A nanobody interface with a DUF2007 protein, one replacement at a time

The target is a DUF2007 domain-containing protein from Bacteroidota, possibly a single domain of it. Its binding site is mostly helical, with contributions from strand and loop residues.

Target sequence: MSETTRIYTGPTLIAKGLVARLNEIGISPIERNDHDSSLKAGFTMSIANQTMIFIRKDEMEKAKSTIDEFLVEIGE

Starting nanobody: QLQLVESGGGLVQAGGSMRLSCAASGSIRNKLMGWHRQAPGKQRELVAAIFDDDTWYDDSVKGRFTISRDNTKNTVYLQMNSLKVEDTAVYYCARLSGSLTEVLYWGQGTQVTVSS

Predicted complex (target, then binder):
């Protein structure tokens, strides 16, 4: 019954990549779509949906390195 | 300093098929890649994107176009089937930012012309 915490918010396509990596280490995150932010994408098409990813707080120690490595990879 | 070079464009009859290729000068693994198109007099629009094995398509091409990638060849593909005259455009390969707020690198573009 651990509380959840938000670990990522961003384009749905990218969020799915994080979910897949967490699934590989045995974590089943909670996904929530944010439809209000899907209408704009700068000079690119305005149709990018946003997704929030949550995990249990007691899963954070196991997930930390996976999350950090993912964020470095997509920022490059 | 990622260079993107498109190929495979040309003239095709309506109802036909065409495959575009985009060769990247470096790794595309873990990068958000996409195809945009710009029809005469229109703004450039994203039509397909891929990250890992997950894809996104604009409603105008869903079911007809397929984006794919080969990480060992650093190449992205766009298979276009059931082509319509309204698909006529210059098609651009792009490396997209992870936030989808900008395009980081554009290719030079390849013309696709669909004749009736």
């Amino acid at each position: 019954m651990s509380e959840t915490t938000r670990i990522y918010t961003g384009p749905t396509l990218i969020a799915k990549g994080l979910v897949a990596r967490l699934n590989e280490i045995g974590i089943s995150p909670i996904e929530r779509n944010d439809h209000d932010s899907s209408l704009k994408a700068g000079f690119t098409m305005s149709i990018a949906n946003q997704t929030m990813i949550f995990i249990r707080k007691d899963e954070m120690e196991k997930a930390k390195s996976t999350i950090d490595e993912f964020l470095v990879e997509i920022g490059e | 300093q990622l260079q993107l070079v498109e190929s495979g464009g040309g003239l095709v009859q309506a109802g036909g098929s065409m495959r575009l290729s985009c060769a990247a000068s470096g790794s595309i693994r873990n990068k958000l890649m996409g195809w945009h198109r710009q029809a005469p007099g229109k703004q450039r629009e994203l039509v397909a994107a891929i990250f890992d094995d997950d894809t996104w398509y604009d409603d105008s091409v869903k079911g007809r176009f397929t984006i794919s990638r080969d990480n060992t060849k650093n190449t992205v593909y766009l298979q276009m089937n059931s082509l319509k005259v309204e698909d006529t455009a210059v098609y651009y390969c792009a490396r997209l930012s992870g936030s989808l707020t900008e395009v980081l690198y554009w290719g030079q573009g390849t013309q696709v012309t669909v004749s009736s």

The helical part of the site includes target residues Leu13, Ile14, Lys16, Gly17, Ala20 and Arg21, along with Phe70, Glu73 and Ile74. Numbering runs sequentially along each chain and follows no antibody scheme. Every structure and binding label here comes from computation, not from experiment. Each design is made from, and compared with, the best one so far, called the reference.

1. With Thr55 to Tyr in CDR2, does the nanobody still hold onto the target as well as before? Prediction: Yes, about as well. Either side chain only grazes target Leu13. The pose shifts and contacts form elsewhere, including a salt bridge from binder Asp58 to target Lys40, but they bring no net advantage. The starting nanobody remains the reference.

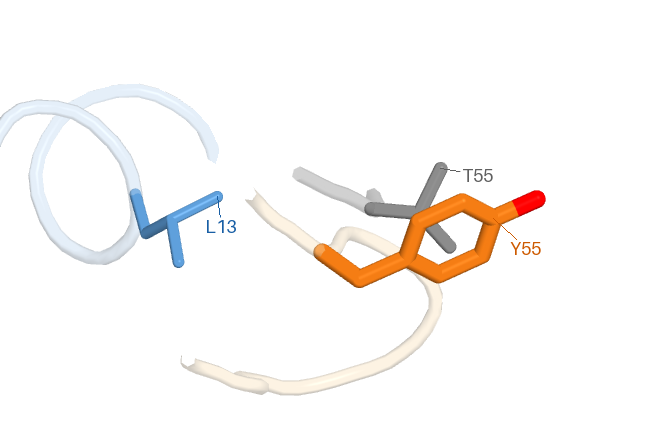
Thr55 to Tyr near target Leu13, with the old side chain in gray, the new one in orange and the target in blue. Dashes in these pictures mark polar contacts in a single prediction; the text counts only contacts that most of the models share.

2. Is Asp52 to Glu in CDR2 a gain, a loss or neutral for binding? Prediction: A loss. Asp52 forms a salt bridge with target Arg21. Glutamate keeps the charge but is one carbon longer, which may spoil the geometry. That is only an inference, since this design cannot be placed reliably on the target. Asp52 stays.

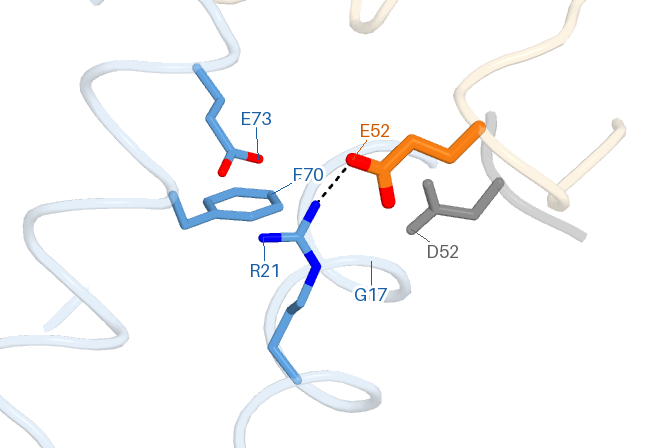
Asp52 to Glu, with target Gly17, Arg21, Phe70 and Glu73.

3. How does Thr55 to Ile in CDR2 change binding? Prediction: It erodes binding. Threonine makes only glancing contact with target Leu13, and the isoleucine design has no dependable pose, so the contacts do not explain the loss. Thr55 is kept.

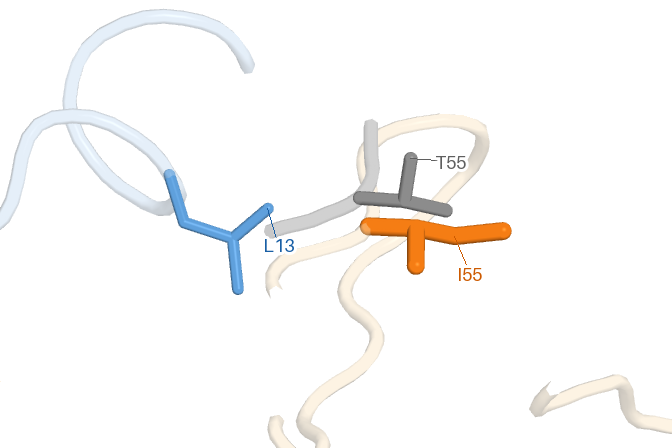
Thr55 to Ile beside target Leu13.

4. In which direction, if any, does binding move with Arg95 to Val in CDR3? Prediction: Downward. Arg95 donates a hydrogen bond to the backbone of target Glu76. Valine is short and has no side-chain donor, a plausible cause of the decline, although the new binding arrangement is uncertain. The reference keeps arginine.

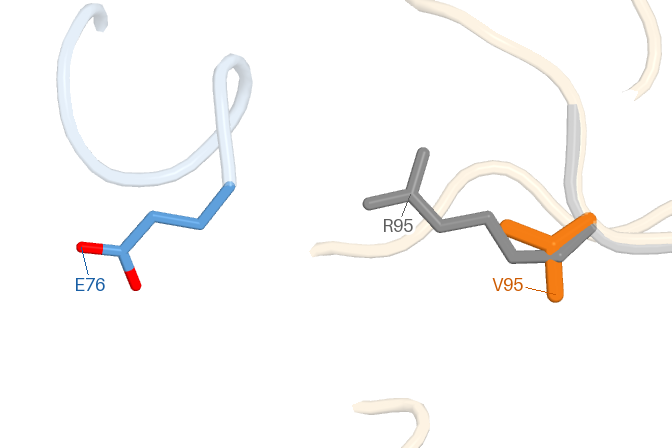
Arg95 to Val near target Glu76, with the variant laid onto the earlier design's pose.

5. Say we introduce Val103 to Phe in CDR3: gain, loss or no real change in binding? Prediction: No real change. Valine rests against target Phe43, whereas phenylalanine meets target Met45, and the backbone of binder Gly98 picks up a hydrogen bond to target Tyr8. One hydrophobic contact seems to be traded for another, and the replacement is not adopted.

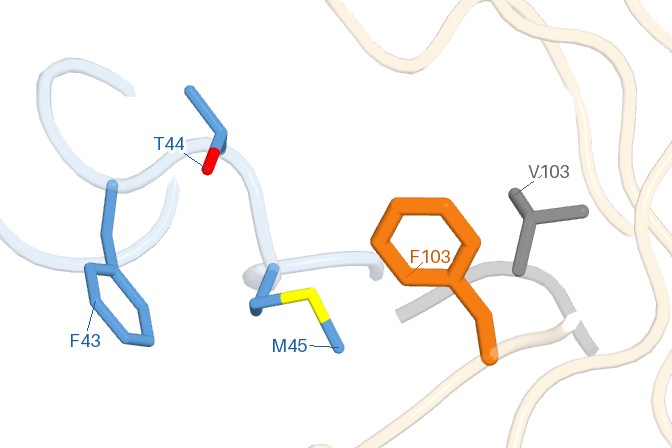
Val103 to Phe, with target Phe43, Thr44 and Met45.

6. What happens to binding with Asp54 to Glu in CDR2? Prediction: It likely stays put. Both acidic side chains lie against target Leu13 and Lys16, and neither forms a salt bridge with the lysine. The added length finds no new partner, and the reference is unchanged.

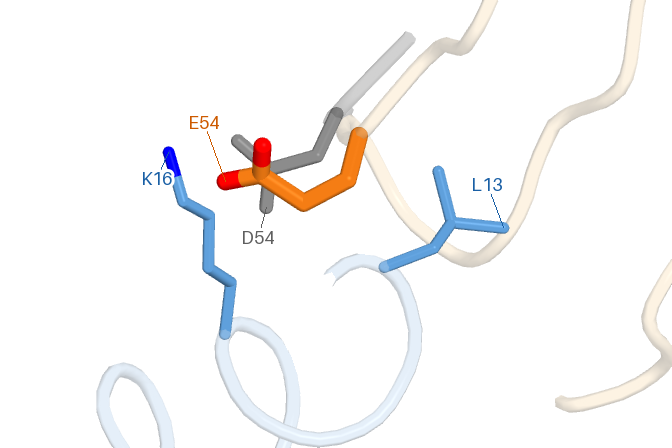
Asp54 to Glu beside target Leu13 and Lys16.

7. After Asp58 to Pro in CDR2, does the nanobody hold on as well as the reference? Prediction: Yes, about equally well. Neither residue keeps a lasting contact with the target, which may be why losing a charge and constraining the backbone matter little here. Proline is not carried forward.

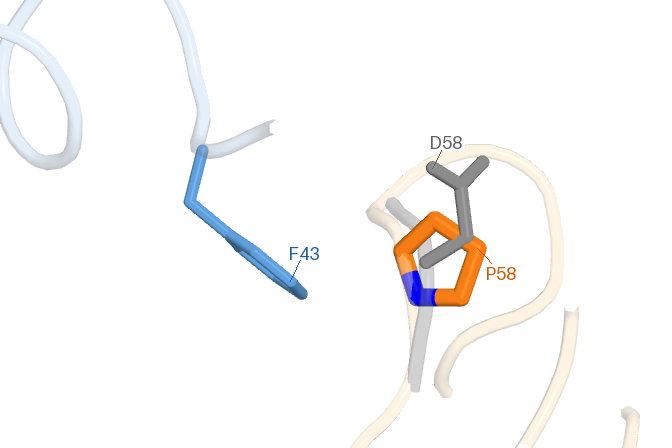
Asp58 to Pro near target Phe43, with the old binder laid onto the new pose.

8. Which binding label fits Leu32 to Ile in CDR1: gain, loss or neutral? Prediction: Gain. Leucine contacts target Ile14, while isoleucine, branched closer to the backbone, touches both Ile14 and Ile74. The pose also shifts, and a backbone hydrogen bond forms between binder Gly98 and target Ile74. The benefit may therefore lie in how the nanobody settles as a whole. This design becomes the reference.

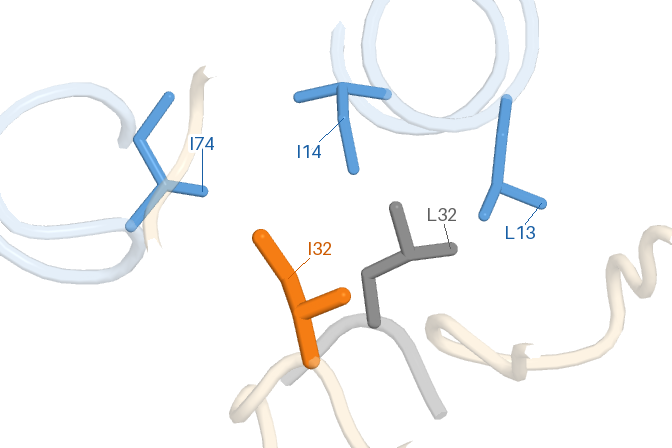
Leu32 to Ile, with target Leu13, Ile14 and Ile74.

9. What does Thr101 to Asn in CDR3 do to binding? Prediction: It leaves binding about as it is. One small polar residue replaces another, and neither engages the target consistently, so there seems little to win or lose. The reference retains Thr101.

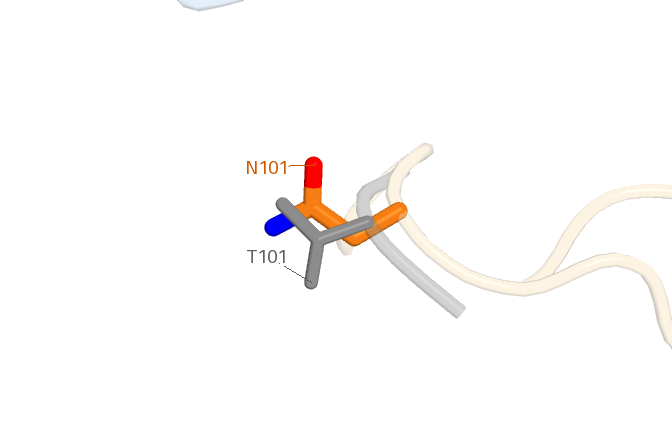
Thr101 to Asn, with no target residue close enough to be drawn.

10. Which way, if either, does Asp54 to Phe in CDR2 move binding? Prediction: Upward, so binding improves. In the current reference, aspartate leans only on target Lys16. The phenyl ring keeps that contact and extends over target Gly17 and Ala20. Such small residues leave a helix surface exposed, and a flat, nonpolar ring probably covers it well. Phe54 joins Ile32 in the new reference.

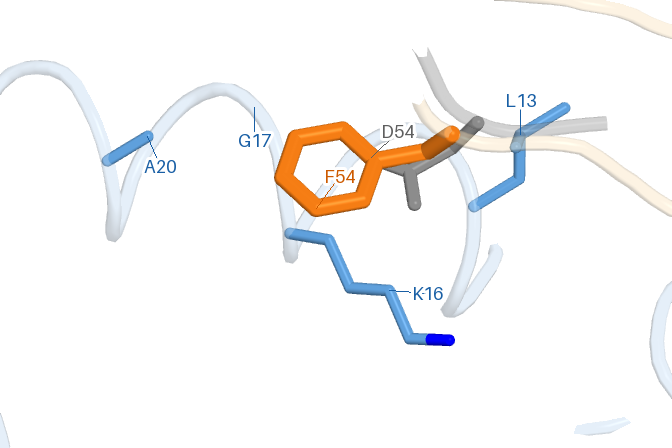
Asp54 to Phe, with target Leu13, Lys16, Gly17 and Ala20.

11. Suppose we put Asn30 to Trp into CDR1: gain, loss or no real change in binding? Prediction: Loss. Asparagine hydrogen-bonds to target Arg21 and sits against target Glu73. Tryptophan touches both but loses the hydrogen bond, probably because its side chain offers arginine no comparable acceptor. Bulk does not appear to compensate, and Asn30 stays.

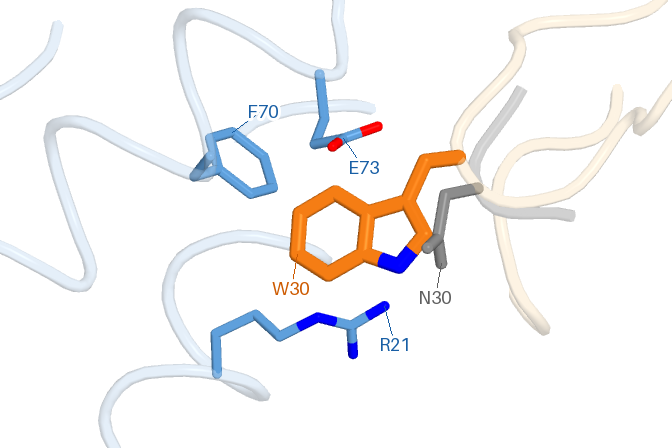
Asn30 to Trp, with target Arg21, Phe70 and Glu73.

12. What becomes of binding with Ile32 to Ala in CDR1? Prediction: It likely goes up. In the current reference isoleucine presses against target Ile14, which alanine scarcely reaches, so direct contact does not explain the gain. One possibility is that a smaller side chain lets the surrounding interface fit more comfortably. The reference now carries Ala32 and Phe54.

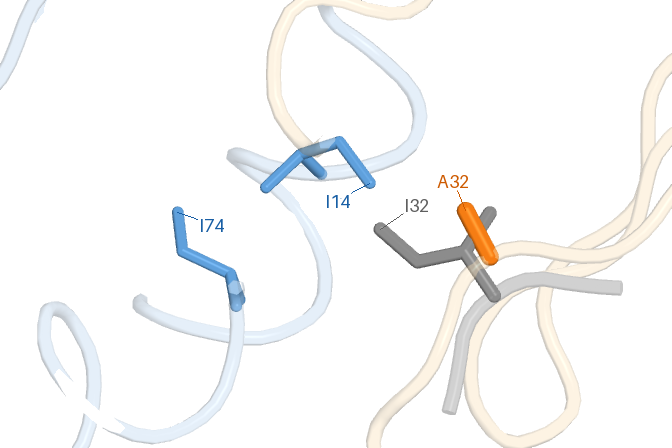
Ile32 to Ala near target Ile14 and Ile74.

13. With Phe54 to Trp in CDR2, is the target still held as well as before? Prediction: No, it is held far less well. Phenylalanine spans target Lys16, Gly17 and Ala20, but tryptophan retains only Lys16. The larger double ring apparently cannot settle on the same stretch of helix, suggesting that shape matters as well as aromatic character. Phe54 remains.

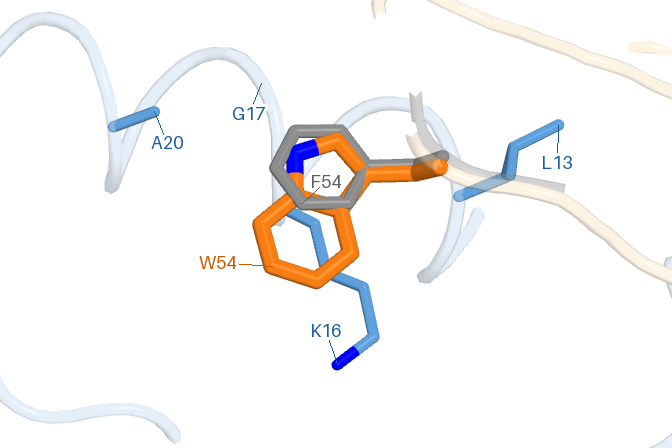
Phe54 to Trp, with target Leu13, Lys16, Gly17 and Ala20.

14. Would you label Gly98 to Leu in CDR3 a gain, a loss or neutral for binding? Prediction: A loss. Glycine brushes target Tyr8, Pro11, Ile14, Ile74 and Glu76. Leucine makes firmer contact, but with Ile74 alone, while binder Lys31 comes against target Glu76. A side chain here may crowd the loop's approach or restrict its backbone. Glycine is retained.

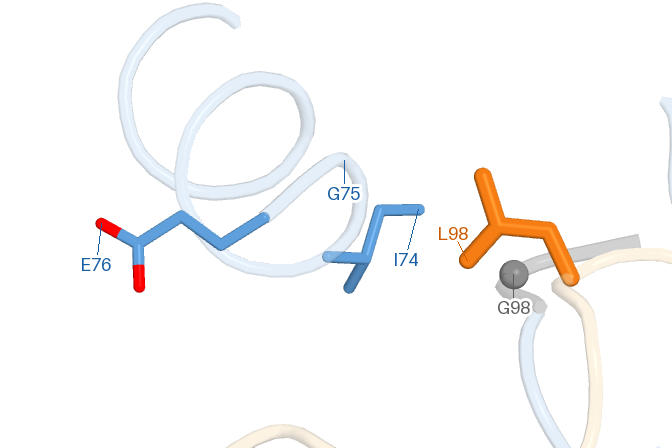
Gly98 to Leu, with target Ile74, Gly75 and Glu76.

15. How does Asp52 to Ile in CDR2 affect binding? Prediction: It weakens binding. The salt bridge to target Arg21 gives way to a nonpolar contact with target Gly17. Binder Asp59 gains a hydrogen bond and packing with target Thr44, but these seem not to make up for the lost charge pair. The reference keeps Asp52.

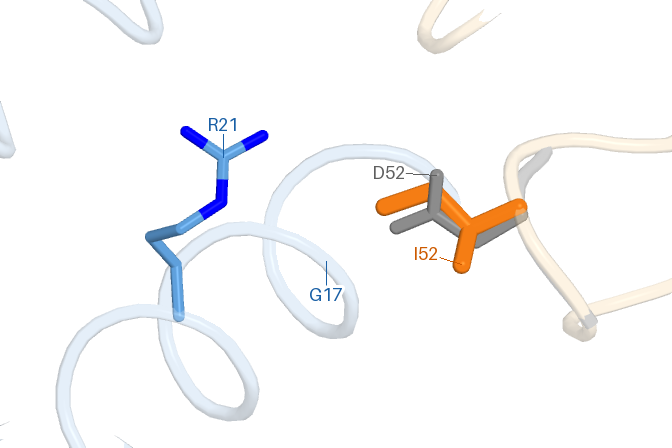
Asp52 to Ile beside target Gly17 and Arg21.

16. Does Ile50 to Leu in CDR2 send binding up, down or neither way? Prediction: No clear change in either direction. The two residues have the same size and similar hydrophobicity, and each only skims target Leu13. Their different branching seems to matter little, and Ile50 stays.

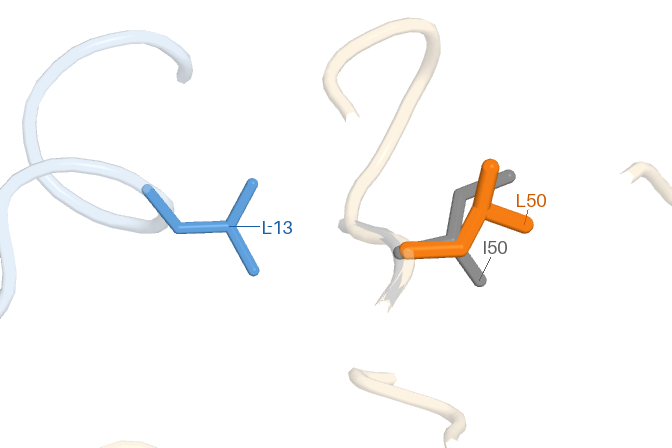
Ile50 to Leu near target Leu13.

17. Say we make the replacement Phe54 to Glu in CDR2: gain, loss or no real change in binding? Prediction: Loss. Glutamate still touches target Lys16, without forming a salt bridge, and gives up Gly17 and Ala20. Covering this patch appears to be worth more than placing an opposite charge near the lysine. Phenylalanine is kept.

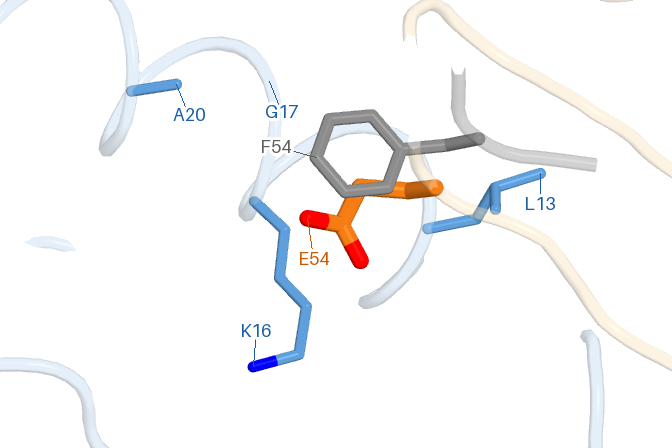
Phe54 to Glu, with target Leu13, Lys16, Gly17 and Ala20.

18. What happens to binding with Asn30 to His in CDR1? Prediction: It likely stays about level. Histidine preserves both the hydrogen bond to target Arg21 and the contact with target Glu73. Unlike tryptophan, it has a ring nitrogen that can accept a hydrogen bond, which may let it stand in for asparagine. The reference is unchanged.

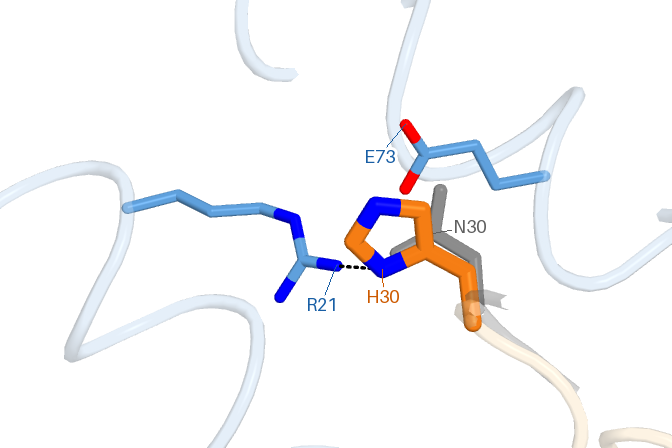
Asn30 to His beside target Arg21 and Glu73.

The best design overall is design 12, which differs from the start by Leu32 to Ala and Asp54 to Phe. It is predicted to bind far better than the starting nanobody, and its interface is modelled with confidence.

Final sequence: QLQLVESGGGLVQAGGSMRLSCAASGSIRNKAMGWHRQAPGKQRELVAAIFDDFTWYDDSVKGRFTISRDNTKNTVYLQMNSLKVEDTAVYYCARLSGSLTEVLYWGQGTQVTVSS

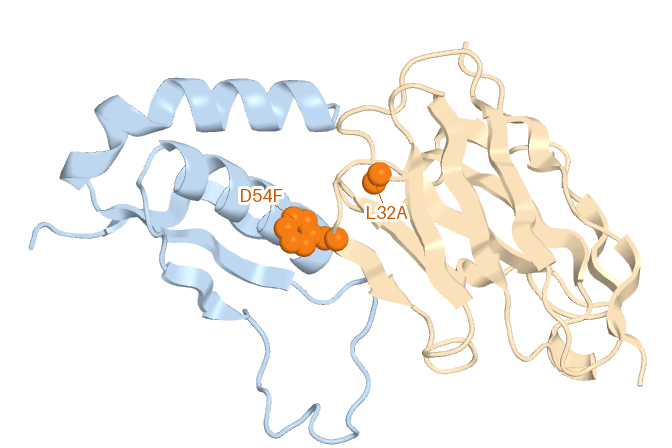
The whole final complex, with the target in pale blue, the binder in pale orange and the changed side chains, Ala32 and Phe54, as orange spheres.

Against this target, the predictions favor hydrophobic coverage of the helices combined with specific polar contacts. Binder Phe51 lies against target Leu13, Ile14, Gly17, Phe70 and Ile74, while binder Leu100 covers target Pro11, Leu13, Ile14 and Ile47. Binder Leu46 and Trp56 meet the target loop at Ile47, and binder Lys31 hydrogen-bonds to the backbone of target Glu73. None of these binder positions is varied, so their importance is inferred from the modelled structure alone.

Among the binder positions that are varied, the predictions favor phenylalanine at 54, lying across target Lys16, Gly17 and Ala20, and a small alanine at 32. Target Arg21 is best served by aspartate at binder position 52 and a hydrogen-bond acceptor, asparagine or histidine, at 30. Keeping binder Arg95 and Gly98 is favored over the hydrophobic replacements tried there. The predictions argue most strongly against tryptophan at 54, and also against an acidic residue there, tryptophan at 30, glutamate or isoleucine at 52, and isoleucine at 55.